A phenylalanine on one strand of the target lies amid the site studied here, with a helix and several loops around it. The target is a DUF7734 domain-containing protein from Cyanophyceae, and the binder is a nanobody of 126 residues.

Target sequence: MTNLPSLAARLENYTLKYPQEILLVHTLIDGEEDMVLVFKGFSSSLIRPTAYDPEVPVLPETAVVTSIDQLKSPYQPQSPQYIAQNISLESFIAKITALGL

Starting nanobody: QVQLQESGGGLVQAGGSLRLSCAASGNIFSIEGTGWYRQAPGKERELVASITRRGLLNYADSVKGRFTISRDNAKNTVYLQMNSLKPEDTAVYYCAAPVLERDSSGYPTGELYEYWGQGTQVTVSS

Predicted complex (target, then binder):
Amino acid sequence: MTNLPSLAARLENYTLKYPQEILLVHTLIDGEEDMVLVFKGFSSSLIRPTAYDPEVPVLPETAVVTSIDQLKSPYQPQSPQYIAQNISLESFIAKITALGL
Amino acid sequence: QVQLQESGGGLVQAGGSLRLSCAASGNIFSIEGTGWYRQAPGKERELVASITRRGLLNYADSVKGRFTISRDNAKNTVYLQMNSLKPEDTAVYYCAAPVLERDSSGYPTGELYEYWGQGTQVTVSS
Repeated sequence: MTNLPSLAARLENYTLKYPQEILLVHTLIDGEEDMVLVFKGFSSSLIRPTAYDPEVPVLPETAVVTSIDQLKSPYQPQSPQYIAQNISLESFIAKITALGL
Repeated sequence: QVQLQESGGGLVQAGGSLRLSCAASGNIFSIEGTGWYRQAPGKERELVASITRRGLLNYADSVKGRFTISRDNAKNTVYLQMNSLKPEDTAVYYCAAPVLERDSSGYPTGELYEYWGQGTQVTVSS
């Protein structure tokens, strides 16, 4: 049986292949809204402070992804450069699967 | 600020091994991950291997099975173990770390930056 990469790893791999793009992942974590920025193979929360423990995931397996936005790099928080907004997780996963990711 | 310092490059015969080090200093808790890149003369810089803050690994196809990236958190150092070296691996190797700027409480305050080391030469002779 082949183990699939985690969602976080798949999203990070997408941004490694397309470094001109950034993903903004809207999630609920323990019922609290969060936004996770995925860029050039890493993930960082835009709301929660950085956890210093490297075993604490930025996008945990328990996160409920509500939508994904695609942006142009670089990230400009006052003027985000959207490529697409409000992509469902299902739609985005289908897209990256078709790209071999 | 983050400062990155590479070491461990040199001249090695084909089939040999080298271990590169990338020591980080400064605001190291803002580092989201570390990557090793290489640039041969006349070629574009390419990703060789990366490790995220969580420890997720990625390798270029050309180095899979031969190179291993690892991290020593106590030393704030990322390593690239390069085995079974080929002349095609000859390049300047750079480490780089993306940083999301954060305030003293750890909350994001700005844009993403990439910090780069100065590079270390690896030369693999036939």

All structures and binding changes here come from computer prediction, not from experiment. Numbering is sequential along each chain, not by an antibody scheme. Each variant mutates the incumbent, the best nanobody so far, and is compared with it.

## Variant 1

Q: Binder Pro98 rests on that phenylalanine, target Phe42, and binder Glu114 forms a salt bridge with target Lys40. How does P98L+E114Y, in CDR3, affect binding?

A: Positively, by prediction, and this becomes the incumbent. Leu98 keeps the Phe42 contact, and Tyr114 hydrogen-bonds to Lys40. CDR2 gains contacts with target Leu16 and Gly41, while those with target Ala51 and Pro57 go. Leucine may suit the aromatic ring better, but neither mutation is tested alone.

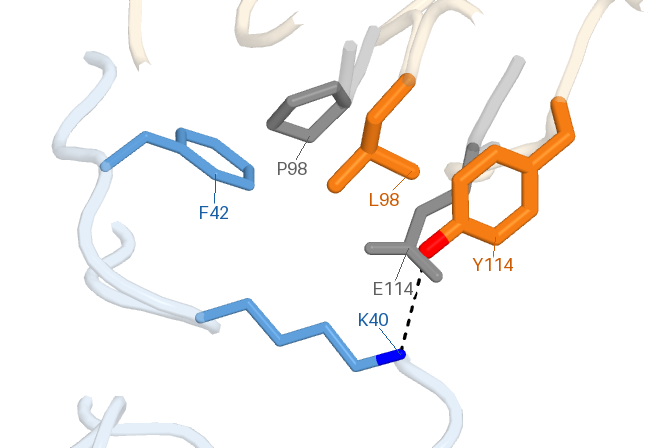
P98L+E114Y beside target Lys40 and Phe42, with old side chains gray, new ones orange and target residues blue. The close-ups each come from a single predicted structure, whose polar contacts are dashed; the description keeps to bonds found in a majority of the models.

## Variant 2

Q: Binder Gly33 in CDR1 has no steady contact, Asn58 in CDR2 touches target Leu16, and Glu111 in CDR3 touches target Pro77. Which binds more strongly, G33W+N58D+E111A or the incumbent?

A: The variant is predicted to be far stronger and takes over. Trp33 lies against target Lys40 and Phe42 and hydrogen-bonds to the Lys40 backbone. Asp58 stays on Leu16, and Ala111 makes no lasting contact. The tryptophan plausibly fills space that glycine left empty, though the credit is shared.

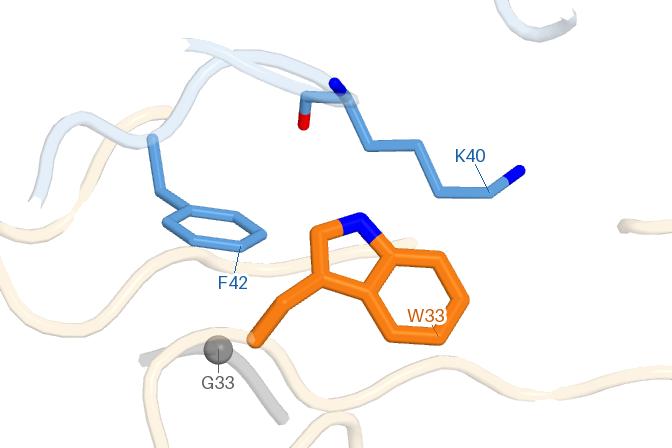
G33W with target Lys40 and Phe42.

## Variant 3

Q: Binder Phe29 meets target Tyr52, binder Thr52 sits on target Gly41 and Phe42, and binder Arg53 grazes target Thr50 and Pro54. What does F29S+T52V+R53E do to engagement?

A: Engagement is predicted to be far weaker, with no reliable docking. Losing the aromatic pairing, removing a hydroxyl or reversing a charge could each be responsible.

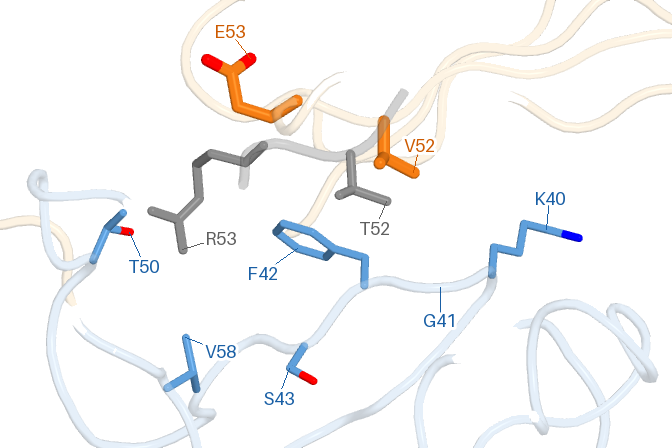
T52V and R53E near target Gly41, Phe42 and Thr50.

## Variant 4

Q: Binder Leu56 covers target Leu16 and Gly41, Leu98 covers target Phe39, Lys40 and Phe42, and Tyr107 lies on target Pro49. What is the impact of L56R+L98D+Y107L?

A: Negative, in the prediction. Arg56 pairs with target Glu12 and hydrogen-bonds to target Asn13, Asp98 pairs with Lys40, and Leu107 stays on Pro49. Yet position 98 loses Phe39, and binder Arg102 and Gly106 lose contacts with target Thr50. The new salt bridges apparently cannot make up for this.

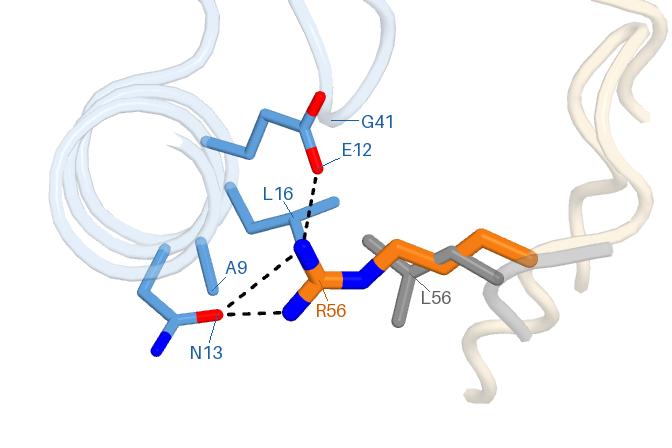
L56R with target Glu12, Asn13 and Leu16.

## Variant 5

Q: Binder Leu98 spans target Phe39, Lys40 and Phe42, and Tyr107 rests on target Pro49. How does L98Q+Y107M rank against the incumbent?

A: The incumbent is expected to bind far more strongly, and the variant's placement is uncertain. Like aspartate, glutamine puts a polar group against two phenylalanines, which may be costly. Both variants also remove the Tyr107 ring, however.

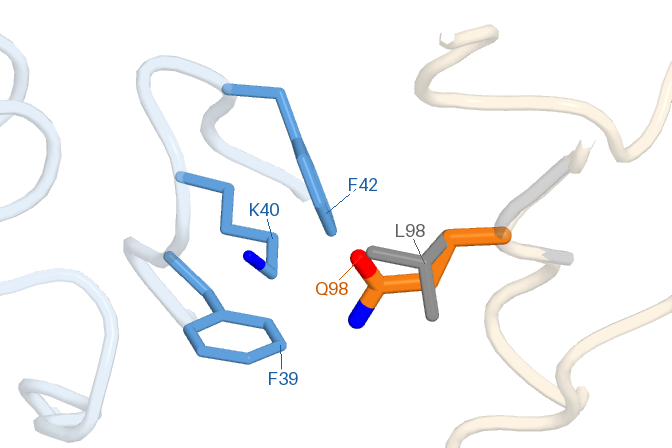
L98Q overlaid on the incumbent's pose, with target Phe39, Lys40 and Phe42.

## Variant 6

Q: Binder Arg54 forms a salt bridge with target Glu12, Gly106 shares a backbone hydrogen bond with target Thr50, and Tyr114 brushes target Lys40. What follows from R54H+G106L+Y114F?

A: Much weaker predicted engagement, with no settled arrangement. Histidine is shorter than arginine and mostly uncharged, so it probably cannot sustain the salt bridge. Leucine may also distort the loop at 106.

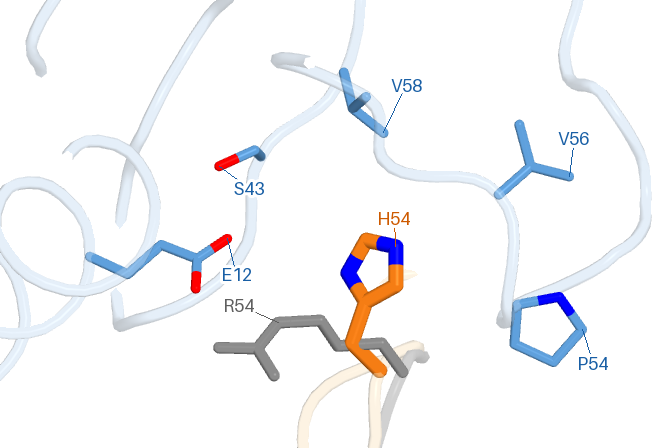
R54H laid onto the incumbent's pose, near target Glu12 and Pro54.

## Variant 7

Q: Binder Glu32 lies on target Phe42 and hydrogen-bonds to target Ser44, while Arg53 skims target Thr50 and Pro54. How would you describe the effect of E32V+R53Y?

A: Strongly negative, by computation, and the complex is poorly defined. Valine's side chain cannot hydrogen-bond to Ser44, and a rigid tyrosine may fit badly where arginine can bend.

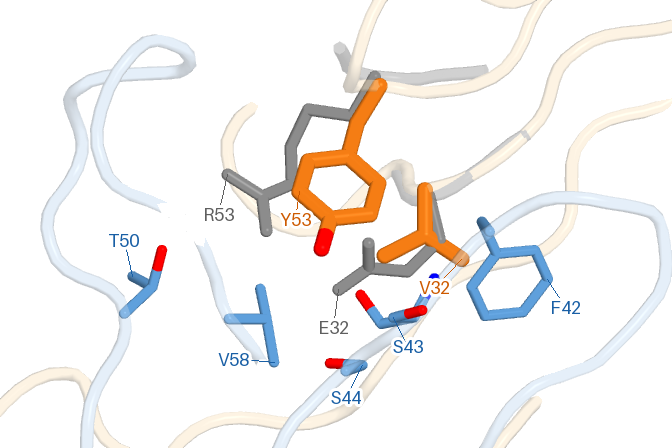
E32V+R53Y overlaid on the incumbent's pose, with target Phe42, Ser44 and Thr50.

## Variant 8

Q: Binder Ser105 grazes target Pro49, Tyr107 lies on it, and Leu112 nestles against target Phe39, Phe42 and Tyr75. Is S105T+Y107F+L112K or the incumbent stronger?

A: The incumbent, by a wide predicted margin, with no dependable model of the variant bound. The first two mutations are conservative, so suspicion falls on placing a charged lysine among aromatic rings.

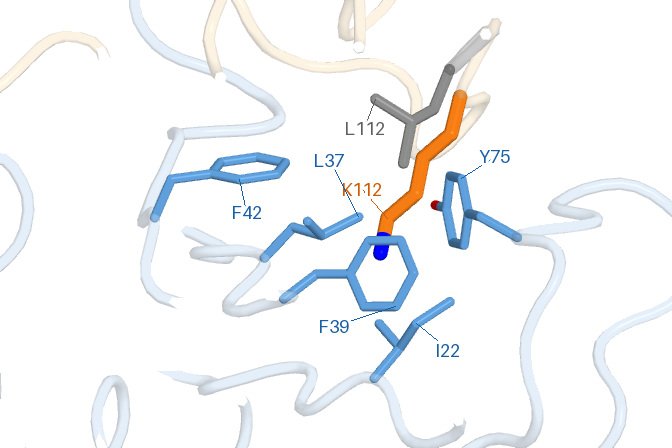
L112K laid onto the incumbent's pose, among target Phe39, Phe42 and Tyr75.

## Variant 9

Q: In the binder, Asp58 touches target Leu16 and Leu100 touches target Leu46. What is the consequence of D58G+L100E?

A: Engagement is expected to drop sharply, and the binding position is unclear. Glycine leaves no side chain for Leu16, and glutamate brings charge to a leucine pairing. Either could cost hydrophobic contact.

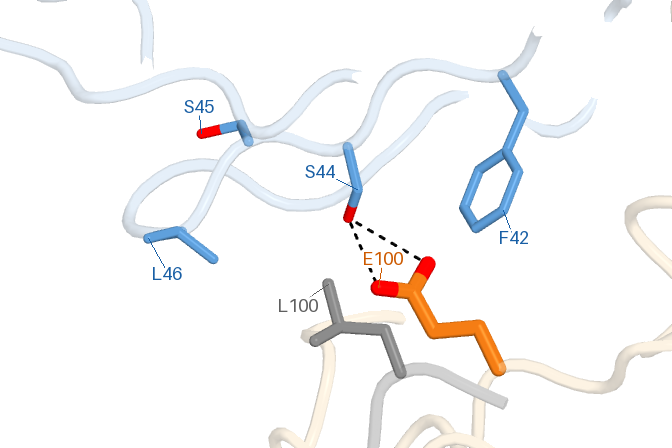
L100E near target Ser44 and Leu46.

## Variant 10

Q: Binder Glu32 engages target Phe42 and Ser44, Gly106 bonds to the backbone of target Thr50, and Tyr107 covers target Pro49. How does E32L+G106F+Y107V affect binding?

A: Very unfavorably, the prediction suggests, without a trustworthy fit. Leucine, like valine, lacks an acceptor for Ser44. Bulk at 106 and a missing ring at 107 may also unsettle CDR3.

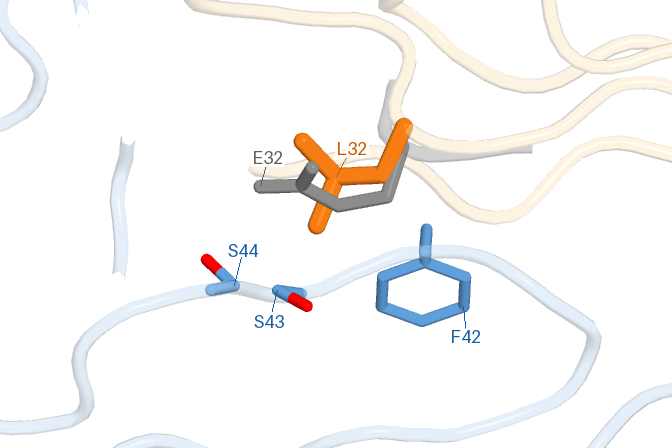
E32L overlaid on the incumbent's pose, with target Phe42, Ser43 and Ser44.

## Variant 11

Q: Binder Arg102 rests on target Thr50 and hydrogen-bonds to target Ser44 and the backbones of Ser45 and Arg48. Binder Ser105 brushes target Pro49, and Tyr113 has no steady partner. How does R102K+S105D+Y113Q rank?

A: The variant is predicted to be stronger and becomes the incumbent. Lys102 trades arginine's hydrogen bonds for one to Thr50, which binder Phe29 now also touches. Asp105 and Gln113 add no firm contact. Lysine preserves positive charge and reach, but the contacts do not clearly explain the gain.

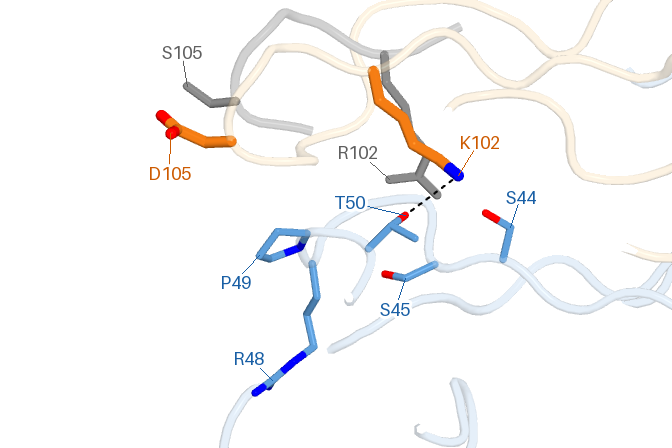
R102K and S105D beside target Ser44, Pro49 and Thr50.

## Variant 12

Q: Binder Phe29 lies on target Thr50 and Tyr52, Leu112 on target Leu37, Phe39 and Phe42, and Tyr114 lightly on Phe39 and Lys40. What does F29Y+L112F+Y114H mean for engagement?

A: It is modelled as far weaker. Tyr29 loses Thr50, Phe112 loses Phe39, and His114 has no stable contact. Binder Leu100 leaves target Leu46, and Lys102 and Gly106 lose contacts with Thr50. The larger rings may shift the loops, suggesting that shape matters as well as hydrophobicity.

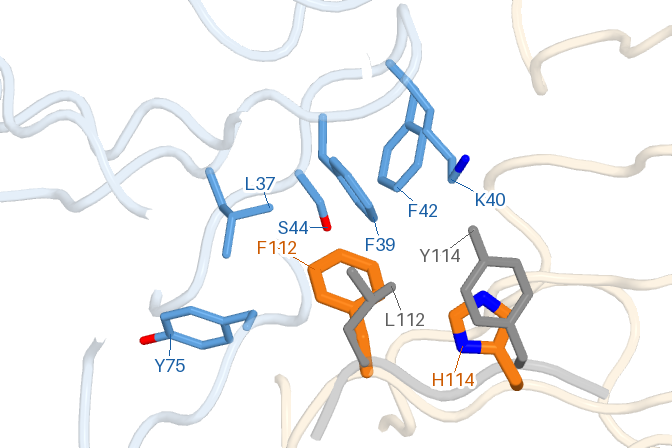
L112F and Y114H with target Leu37, Phe39, Lys40 and Phe42.

## Variant 13

Q: Binder Gly106 bonds to the backbone of target Thr50, and Pro108 sits on target Leu46 and Ile47. What is the impact of G106A+P108F?

A: Heavily negative, by prediction, leaving the docking in doubt. Glycine permits unusual backbone angles and proline restricts them, so together they may shape CDR3 to follow this target loop.

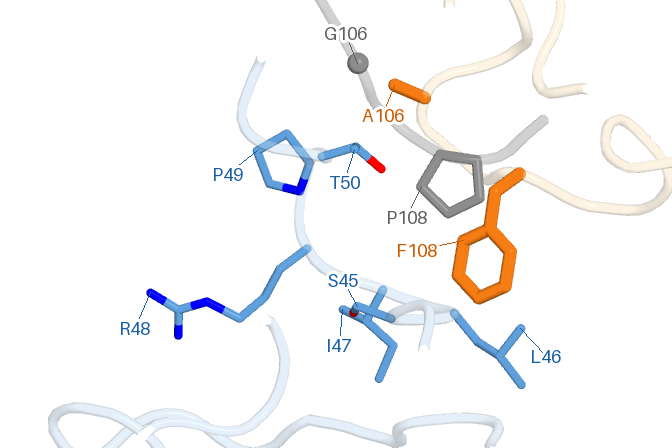
G106A+P108F laid onto the incumbent's pose, along target Leu46, Ile47 and Thr50.

## Variant 14

Q: Binder Thr52 sits on target Gly41 and Phe42, while Arg53 skirts target Thr50, Ala51, Tyr52 and Pro54. Which is stronger, T52H+R53T or the incumbent?

A: The incumbent is computed to be far stronger, and no clear complex emerges for the variant. Histidine may crowd Gly41, although the loss of arginine could matter too.

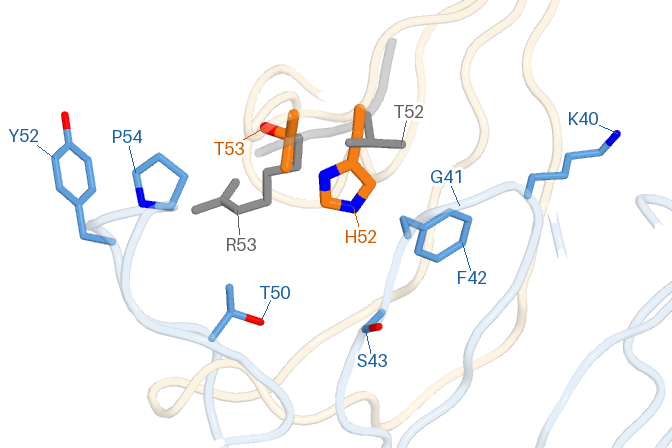
T52H+R53T overlaid on the incumbent's pose, near target Gly41, Phe42 and Tyr52.

## Variant 15

Q: Binder Arg53 skims the target loop from Thr50 to Pro54, Lys102 hydrogen-bonds to Thr50, and Leu112 meets target Leu37, Phe39 and Phe42. What follows from R53T+K102Q+L112N?

A: A large predicted loss of engagement, with no convincing placement. Polar asparagine probably suits the hydrophobic patch poorly, and two positive charges disappear as well.

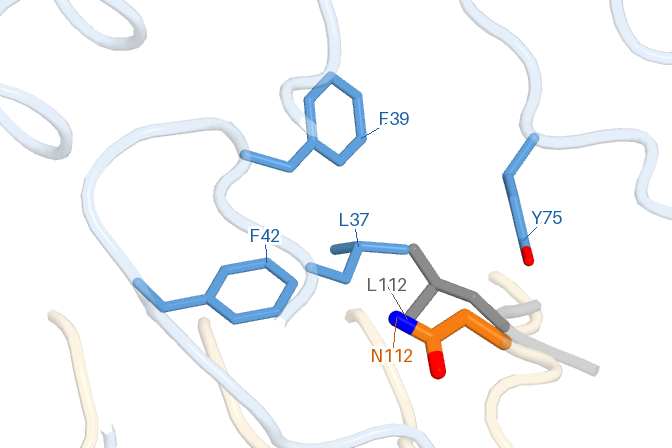
L112N laid onto the incumbent's pose, with target Leu37, Phe39 and Phe42.

## Variant 16

Q: Binder Thr52 contacts target Gly41 and Phe42, and Tyr114 grazes target Phe39 and Lys40. How does T52Y+Y114L affect binding?

A: Binding is expected to suffer greatly, and the orientation is unresolved. Like histidine, tyrosine may be too large at 52, though the change at 114 may contribute.

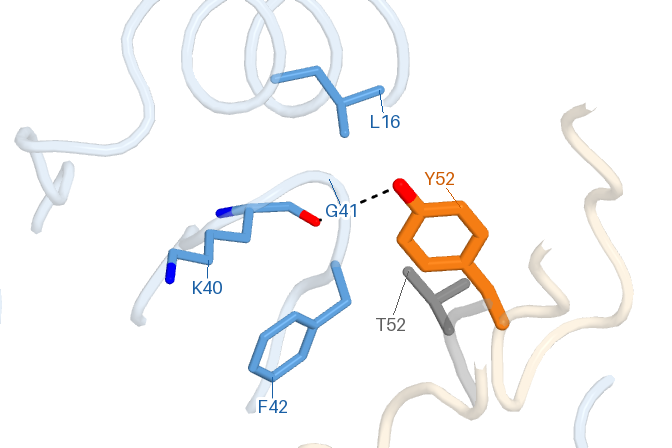
T52Y near target Leu16, Gly41 and Phe42.

## Variant 17

Q: Binder Thr52 rests on target Gly41 and Phe42, while Lys102 and Gly106 both hydrogen-bond to target Thr50. How does T52V+K102N+G106P compare with the incumbent?

A: It ranks far lower in predicted binding, with no credible docking. Valine matches threonine's size, so crowding cannot explain every result at 52. Here asparagine may fall short of Thr50, and proline restricts the backbone and removes its amide hydrogen.

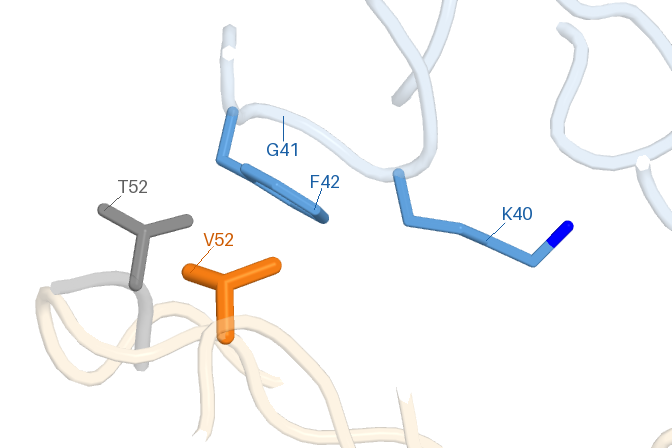
T52V with target Lys40, Gly41 and Phe42.

## Variant 18

Q: Binder Arg53 lightly touches the target loop from Thr50 to Pro54, and Lys102 bonds to Thr50. What does R53Y+K102N do to engagement?

A: It is predicted to weaken greatly, and the bound arrangement is uncertain. Both mutations remove a long, positive side chain near target Asp53, which may matter. Arg53's faint contacts do not explain the loss by themselves.

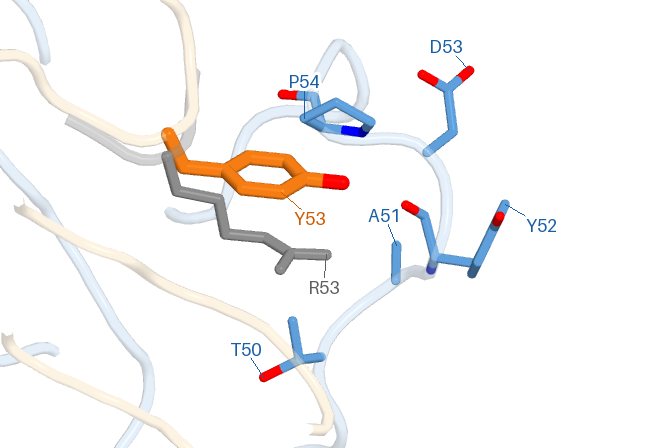
R53Y overlaid on the incumbent's pose, with target Thr50, Tyr52, Asp53 and Pro54.

## The resulting design

The best design overall is variant 11, carrying G33W+N58D+P98L+R102K+S105D+E111A+Y113Q+E114Y. It is predicted to bind far better than the starting nanobody, with a confidently modelled interface.

Final nanobody: QVQLQESGGGLVQAGGSLRLSCAASGNIFSIEWTGWYRQAPGKERELVASITRRGLLDYADSVKGRFTISRDNAKNTVYLQMNSLKPEDTAVYYCAALVLEKDSDGYPTGALQYYWGQGTQVTVSS

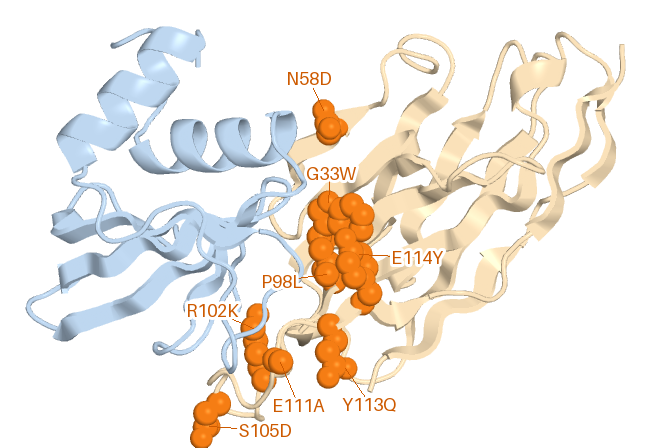
The whole final complex, with the target pale blue, the binder pale orange and side chains that differ from the start as orange spheres.

## What this target wants

Because mutations always come in groups, preferences at single positions are inferences. The predictions favor hydrophobic cover around target Phe42 and its neighbors Leu37, Phe39 and Lys40, supplied by binder Trp33, Leu98 and Leu112. Beside them, they favor a compact threonine at 52 and a hydrogen-bond acceptor, Glu32, for target Ser44.

Along the target stretch from Leu46 to Tyr52, they favor binder Leu100, a long positive side chain at 102, the loop-shaping Gly106 and Pro108, and aromatic rings at 29 and 107. At the target helix, binder Arg54 pairs with Glu12, while Leu56 and Asp58 cover Leu16.

The predictions disfavor polar or charged residues at binder positions 98, 100 and 112, rings at 52, and any side chain tried at 106. Even the lightly touching Arg53 looks worth keeping, since every variant replacing it ranks far lower. New salt bridges seem a poor trade when they come at the cost of hydrophobic cover and the hold on target Thr50.